# Side-chain swaps in a minibinder against an F420-dependent oxidoreductase

The target was the coenzyme F420-dependent NADP oxidoreductase from Actinomycetes, possibly a single domain of it.

Target sequence: MVVDATNPINETYSDLAITGTSGAEAVQQAVGAVPVVKAFNTVFASRYAAPTENGQPLQLLLAGDDADARARVAELATSLGFAPLDAGGLRLARSLEEIAFLNITLNATKGWAWQSAFQLVGPTA

Starting binder sequence: VKLEKIEDVFPKSSAQRHVAILKTKDGLIFQATDYKGDKEVYESEDELLKTLSKKSRKTLKMFIKMIKKLPGDDEVVIKVGNLDKKQ

Structure prediction before any mutation:
């Protein structure tokens, strides 16, 4: 299994390095039948020691085409104190890379302290 | 899974270093990719960490602890990016 925790950003930090697909989908093509899971890219490293906000676990978005591999990563995320959010197929890795790029861009351009996280709020059940 | 295949899908010129952590039955192997796409393999965690900033050492140590928590005999790779920005 490969877990892709990267945010592939271009040299000028103006965009993702890959458009129309994702870094994780490119990894999946390169490794063939080995399951790839996109995960851990949407939360800054600064939050891993205490991944909570207002008494709620921070959500950890994950995507992959292999259901058992997604389940293994979700169990790992739960053990670390996150609330895993299974986005389904690896096609969604583009969305995970873009939302992380947005969070990175906001911190870089606004001078924030790299502590922000996106959280899906509302009825999700 | 081959580490070279994973690194080949990323731009050779990047503002950030990448590290692939491979968990094997005999321990961890690390493949670091620099800004030019040049690769170096480390079997020593300490030797790799010496090449990283204090902030990036902390990040990589977290992923090393994470990969050690994954169960089983299956080889697992965690690809870590966003290490040591050029600026």
């Amino acid at each position: 299994m490969v877990v892709d925790a990267t945010n592939p950003i271009n040299e000028t930090y103006s965009d993702l390095a890959i458009t129309g697909t994702s870094g994780a989908e490119a990894v999946q093509q390169a490794v063939g039948a080995v399951p790839v899971v996109k995960a851990f890219n949407t939360v800054f490293a600064s939050r891993y020691a205490a991944p909570t906000e207002n008494g709620q676990p921070l959500q950890l978005l994950l995507a992959g085409d292999d259901a058992d591999a997604r389940a293994r990563v979700a169990e790992l995320a739960t053990s670390l104190g996150f609330a895993p959010l299974d986005a389904g197929g690896l096609r969604l890795a583009r969305s995970l890379e873009e939302i992380a790029f947005l969070n990175i861009t906001l911190n870089a351009t606004k001078g924030w302290a790299w502590q922000s996280a996106f959280q899906l709020v509302g009825p999700t059940a | 899974v081959k580490l070279e295949k994973i690194e080949d899908v990323f731009p050779k010129s990047s503002a950030q270093r990448h590290v692939a952590i491979l968990k094997t039955k005999d321990g961890l192997i690390f493949q670091a990719t620099d800004y030019k796409g040049d690769k170096e393999v480390y079997e020593s965690e300490d030797e790799l960490l010496k090449t990283l900033s204090k902030k990036s050492r902390k990040t990589l140590k977290m992923f090393i602890k994470m990969i050690k928590k994954l169960p089983g005999d299956d080889e697992v790779v965690i690809k870590v990016g966003n290490l040591d920005k050029k600026q």

All structures and binding effects here are computed predictions, and none was measured in an experiment.

## Design 1: E75V

Set against the starting binder, the first incumbent, the E75V variant was predicted to bind less well. The binder's Glu75 sat in a loop, where its backbone hydrogen-bonded to that of Met1 in a target strand. Valine kept this bond. Elsewhere, binder Ser13 left target Glu11, while binder Ile6 met target Val31. The local contacts did not explain the decline, though the loop may prefer a polar side chain.

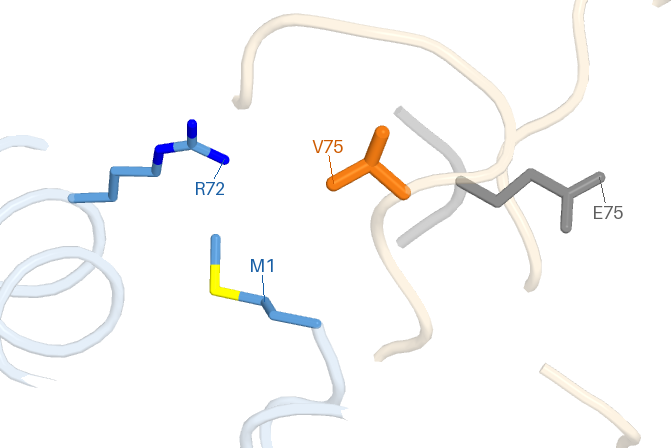
E75V beside target Met1 and Arg72, with the old side chain in gray, the new one in orange and target residues in blue. Throughout, dashed lines are the polar contacts of just the one model drawn; the text follows the consensus of the predictions, so the two can differ.

## Design 2: I78V

I78V was predicted to be detrimental to binding relative to the incumbent. Ile78, in the binder's fourth strand, only grazed target Val3, and valine did the same. With no contact change to account for the result, one possibility was that isoleucine's extra carbon helped support the strand within the binder.

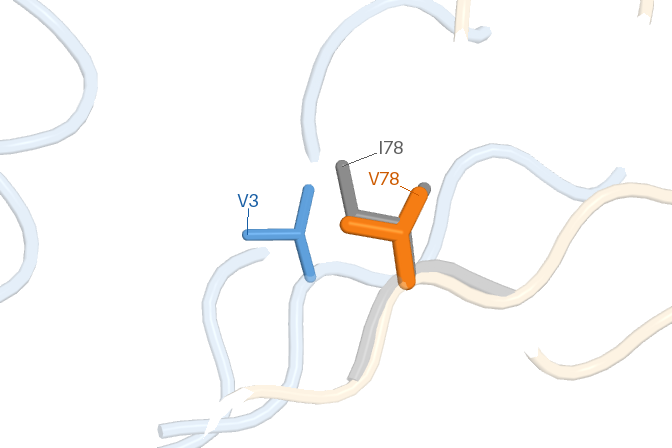
I78V with target Val3.

## Design 3: F63V

The F63V variant's modelled grip on the target was looser than before. Phe63, on the binder's third helix, had rested against the target loop residues Ala5 and Phe40. Valine made no lasting contact, and the binder's nearby Met66 also lost touch with target Leu76. The short side chain probably could not span the distance to this hydrophobic patch.

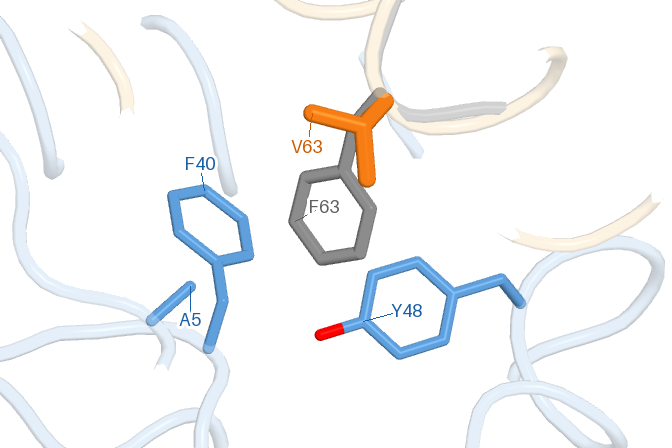
F63V with target Ala5, Phe40 and Tyr48.

## Design 4: N82F

Given N82F, predicted binding dropped. Asn82, in the binder's fourth strand, had hydrogen-bonded to the backbone of target Asn7. Phenylalanine could not make that bond and found no stable contact of its own, although binder Ile6 picked up target Val31. A bulky nonpolar ring seemed poorly suited to a spot facing polar backbone.

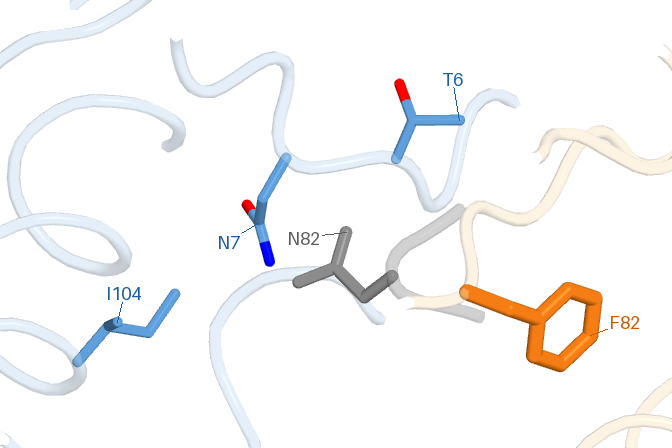
N82F with target Thr6, Asn7 and Ile104.

## Design 5: V77K

Compared with the incumbent, the V77K variant showed far inferior predicted binding. Val77, also in the binder's fourth strand, paired through its backbone with target Met1 and Val3 and laid its side chain against target Val2. Lysine preserved the pairing but lost the Val2 contact, and binder Ser13 came away from target Glu11. Placing a long, charged side chain beside this nonpolar stretch was the likely cost.

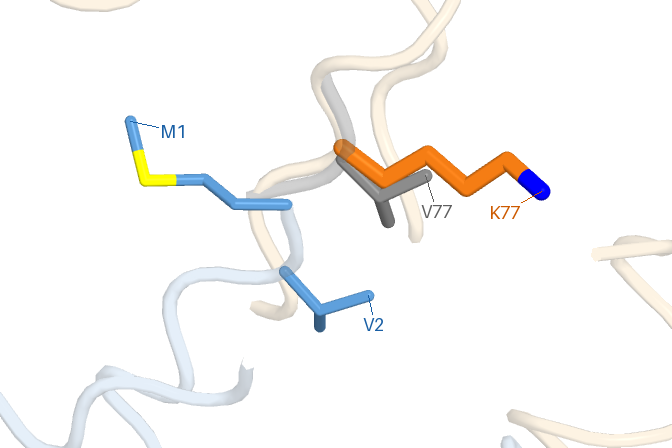
V77K with target Met1 and Val2.

## Design 6: N82S

N82S was predicted to be roughly neutral for binding, so the incumbent stayed. Serine gave up the hydrogen bond from the binder's Asn82 to the backbone of target Asn7 and merely brushed that residue. The bond therefore looked dispensable, which suggested that phenylalanine had suffered more from its bulk or hydrophobicity.

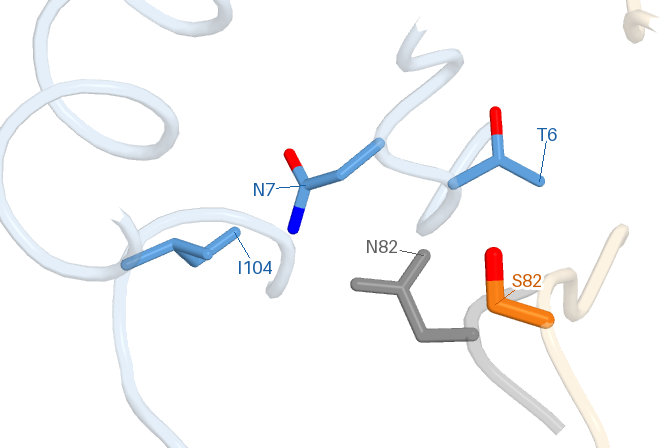
N82S with target Thr6, Asn7 and Ile104.

## Design 7: V77A

The V77A variant's computed hold on the target was about as tight as before, and the swap was not kept. Alanine retained the backbone bonds to target Met1 and Val3 but no longer reached Val2. The binder's Phe10, Met66 and Lys69 also lost contact with target Pro8, Leu76 and Leu80, respectively. Since both alanine and lysine gave up Val2, lysine's large penalty probably came from its charge or length.

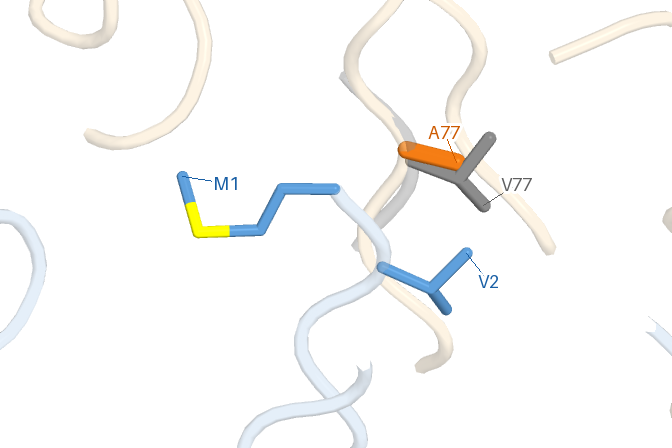
V77A with target Met1 and Val2.

## Design 8: V76T

With V76T, predicted binding stayed about level, and the incumbent remained. Val76, in the binder's fourth strand, lay only lightly against target Met1 and Arg72, as did the similarly shaped threonine. Binder Ser13 lost its contact with target Glu11. A hydroxyl in place of a methyl group apparently mattered little at so peripheral a position.

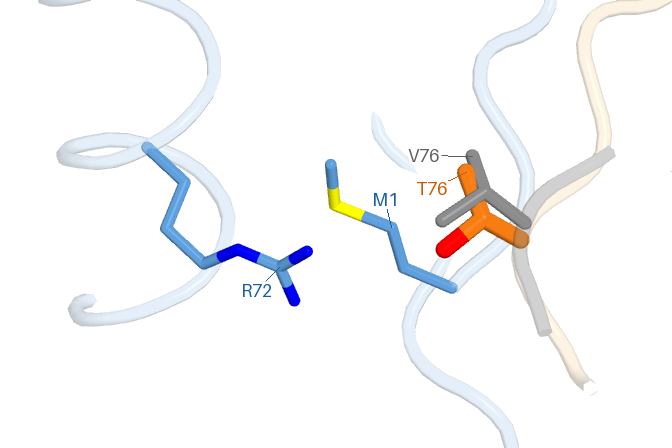
V76T with target Met1 and Arg72.

## Design 9: E75M

The E75M variant was predicted to bind far more weakly than the incumbent. Methionine settled against target Val3 and lost the backbone bond that the binder's Glu75 had made to target Met1. The damage ran along the strand: binder Val77 lost its backbone bond to target Met1, and binder Lys79 lost those to target Val3 and Ala5. A contact gained between binder Ile6 and target Val31 did not compensate.

The new hydrophobic contact seemed to come at the expense of strand pairing. Both nonpolar replacements for Glu75 had now fared worse, consistent with a preference for a polar residue.

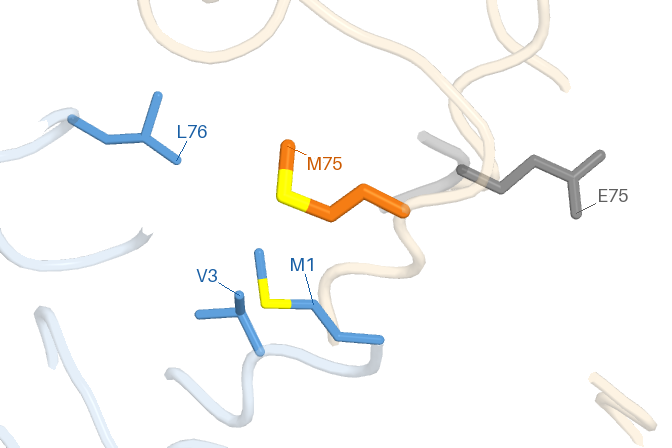
E75M with target Met1, Val3 and Leu76, the old binder overlaid on the new pose.

## Design 10: F10Y

F10Y was expected to be about neutral for binding and was not carried forward. The binder's loop residue Phe10 lay against target Thr6, Pro8 and Gly23. Tyrosine kept Pro8 and Gly23, reached Ile18, and exchanged the packing on Thr6 for a hydrogen bond. That bond may only have repaid the cost of taking a hydroxyl out of water.

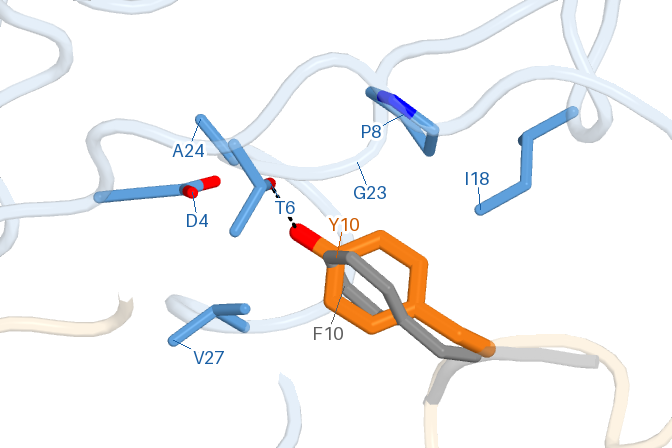
F10Y among target residues including Thr6, Pro8, Ile18 and Gly23.

## Design 11: L70F

The L70F variant's predicted grip was tighter than before, and it became the incumbent. Leu70, in the loop after the binder's third helix, had contacted only Leu76 on a target helix. Phenylalanine kept that contact and extended to Met1 and Val3 on the target strand. Binder Asp74 gained a salt bridge with target Arg72, and binder Glu7 met target Ala30, while binder Lys69 left target Leu80. The broader ring probably filled a hydrophobic space between strand and helix that leucine had left partly empty.

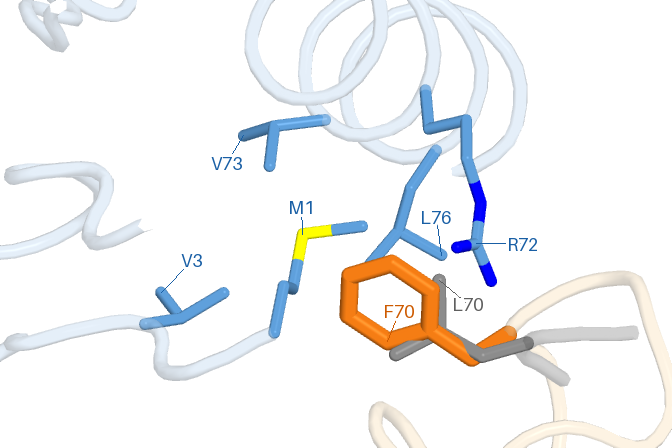
L70F with target Met1, Val3, Arg72, Val73 and Leu76.

## Design 12: K79N

When K79N was added to the L70F incumbent, predicted binding rose, and the double variant took its place. Lys79, in the binder's fourth strand, had made backbone bonds to target Val3 and Ala5 and leaned on target Thr6. Asparagine kept all of this and added a hydrogen bond to target Asp4. The binder's Glu7, Phe10 and Gln16 lost contacts with target Ala30, Asn7 and Tyr13, respectively.

Although lysine's charge complemented aspartate, it had formed no salt bridge there. The shorter amide was apparently better placed to reach a partner right beside the paired strands.

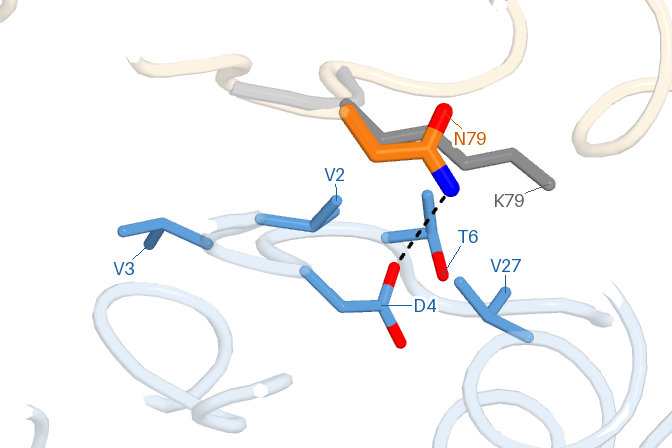
K79N with target Val2, Val3, Asp4, Thr6 and Val27.

## Design 13: S13Y

Against the new incumbent, the S13Y variant's predicted binding was far inferior. The binder's loop residue Ser13 had scarcely touched target Glu11. Tyrosine lodged against target Ala17 and Ile18, and the binder shifted its pose. Its Val1, Leu3 and Val9 gained contacts with target Ala33, Val31 and Val2, respectively, but its Asn79 lost the hydrogen bond to target Asp4. Accommodating the large ring probably pulled the binder out of a more favorable position.

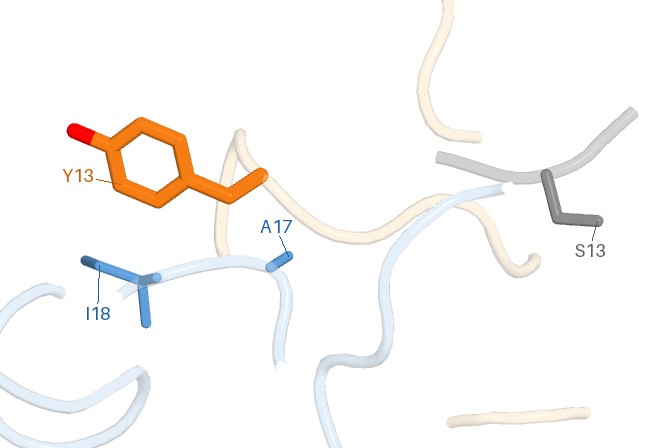
S13Y with target Ala17 and Ile18, the old binder overlaid on the new pose.

## Design 14: F70W

F70W was predicted to be roughly neutral for binding, leaving the incumbent in place. In that incumbent, the binder's Phe70 contacted target Met1, Val3, Arg72 and Leu76. Tryptophan held these and added target Val73, but binder Glu75 lost its backbone bond to target Met1. The extra coverage and the small loss of pairing may have cancelled out.

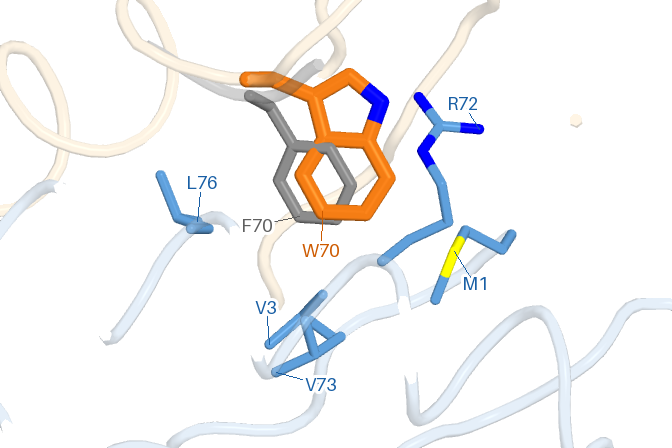
F70W with target Met1, Val3, Arg72, Val73 and Leu76.

## Design 15: F70R

The F70R variant's modelled grip was far looser than before. Arginine gave up the packing of the binder's Phe70 against target Met1, Val3, Arg72 and Leu76, and brought a positive charge close to that of Arg72. The neighboring binder Pro71 lost both its backbone hydrogen bond to target Arg72 and its contact with target Glu75. Charge repulsion probably compounded the loss of hydrophobic packing.

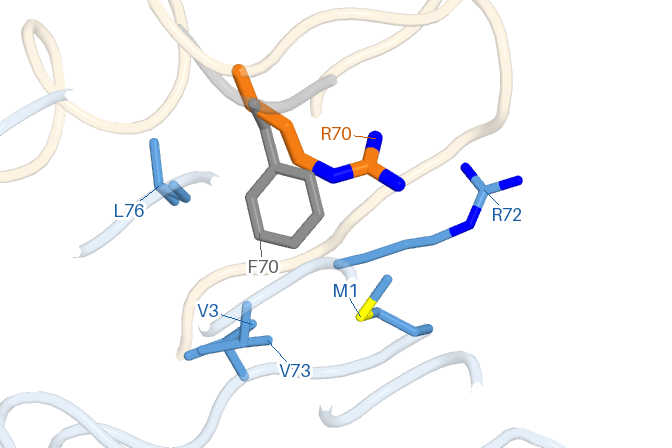
F70R with target Met1, Val3, Arg72, Val73 and Leu76.

## Design 16: M66F

Given M66F, computed binding stayed about level, and the swap was not adopted. Met66, on the binder's third helix, contacted target Phe40, Tyr48, Leu76 and Leu80, and phenylalanine kept all but Leu76. Along the same helix, Thr59 gained target Ala45, Met62 moved from target Ala45 to Ala49, and Phe63 gained target Phe40. The patch seemed to accept either large hydrophobic residue by redistributing its contacts.

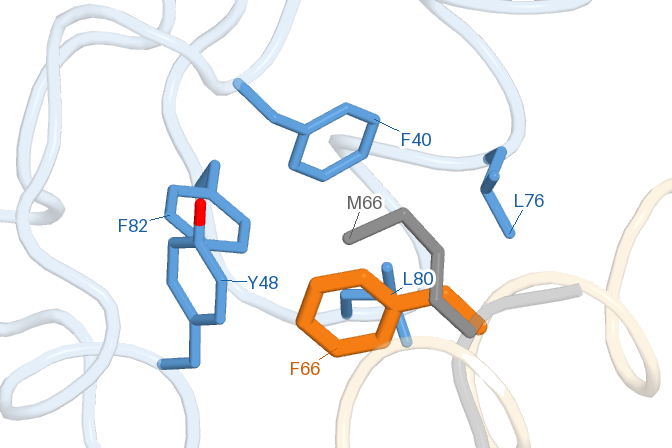
M66F with target Phe40, Tyr48, Leu76, Leu80 and Phe82.

## The resulting binder

The best design overall carried L70F and K79N. It was predicted to bind better than the starting binder, and its interface was modelled with confidence.

Final binder sequence: VKLEKIEDVFPKSSAQRHVAILKTKDGLIFQATDYKGDKEVYESEDELLKTLSKKSRKTLKMFIKMIKKFPGDDEVVINVGNLDKKQ

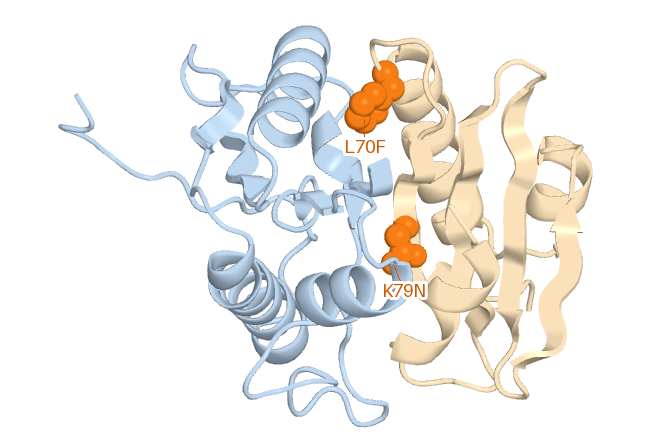
The whole final complex, with the target in pale blue, the binder in pale orange and the L70F and K79N side chains as orange spheres.

## What this target wants from a binder

The predictions favored a binder that paired its backbone with the target's N-terminal segment, through binder positions 75, 77 and 79 against target Met1, Val3 and Ala5. Along this edge they preferred glutamate to valine or methionine at 75, a small nonpolar residue at 77, isoleucine to valine at 78, and asparagine at 79, where it could hydrogen-bond to target Asp4.

They also favored large hydrophobic side chains on the adjoining surface. An aromatic ring at binder position 70 bridged target Met1, Val3 and Leu76, with phenylalanine sufficient and tryptophan no better. Phenylalanine at 63 reached target Ala5, while methionine or phenylalanine at 66 covered target Phe40, Tyr48 and Leu80. At the rim, binder Pro71 and Asp74 met target Arg72 with a backbone hydrogen bond and a salt bridge. Binder positions 10, 76 and 82 tolerated conservative swaps without predicted gain.

The predictions disfavored positive charge at binder positions 70 and 77, shrinking 63 to valine, and bulky rings at 13 and 82. Added contacts were not enough on their own: where they disrupted the strand pairing or displaced the binder, predicted binding fell sharply.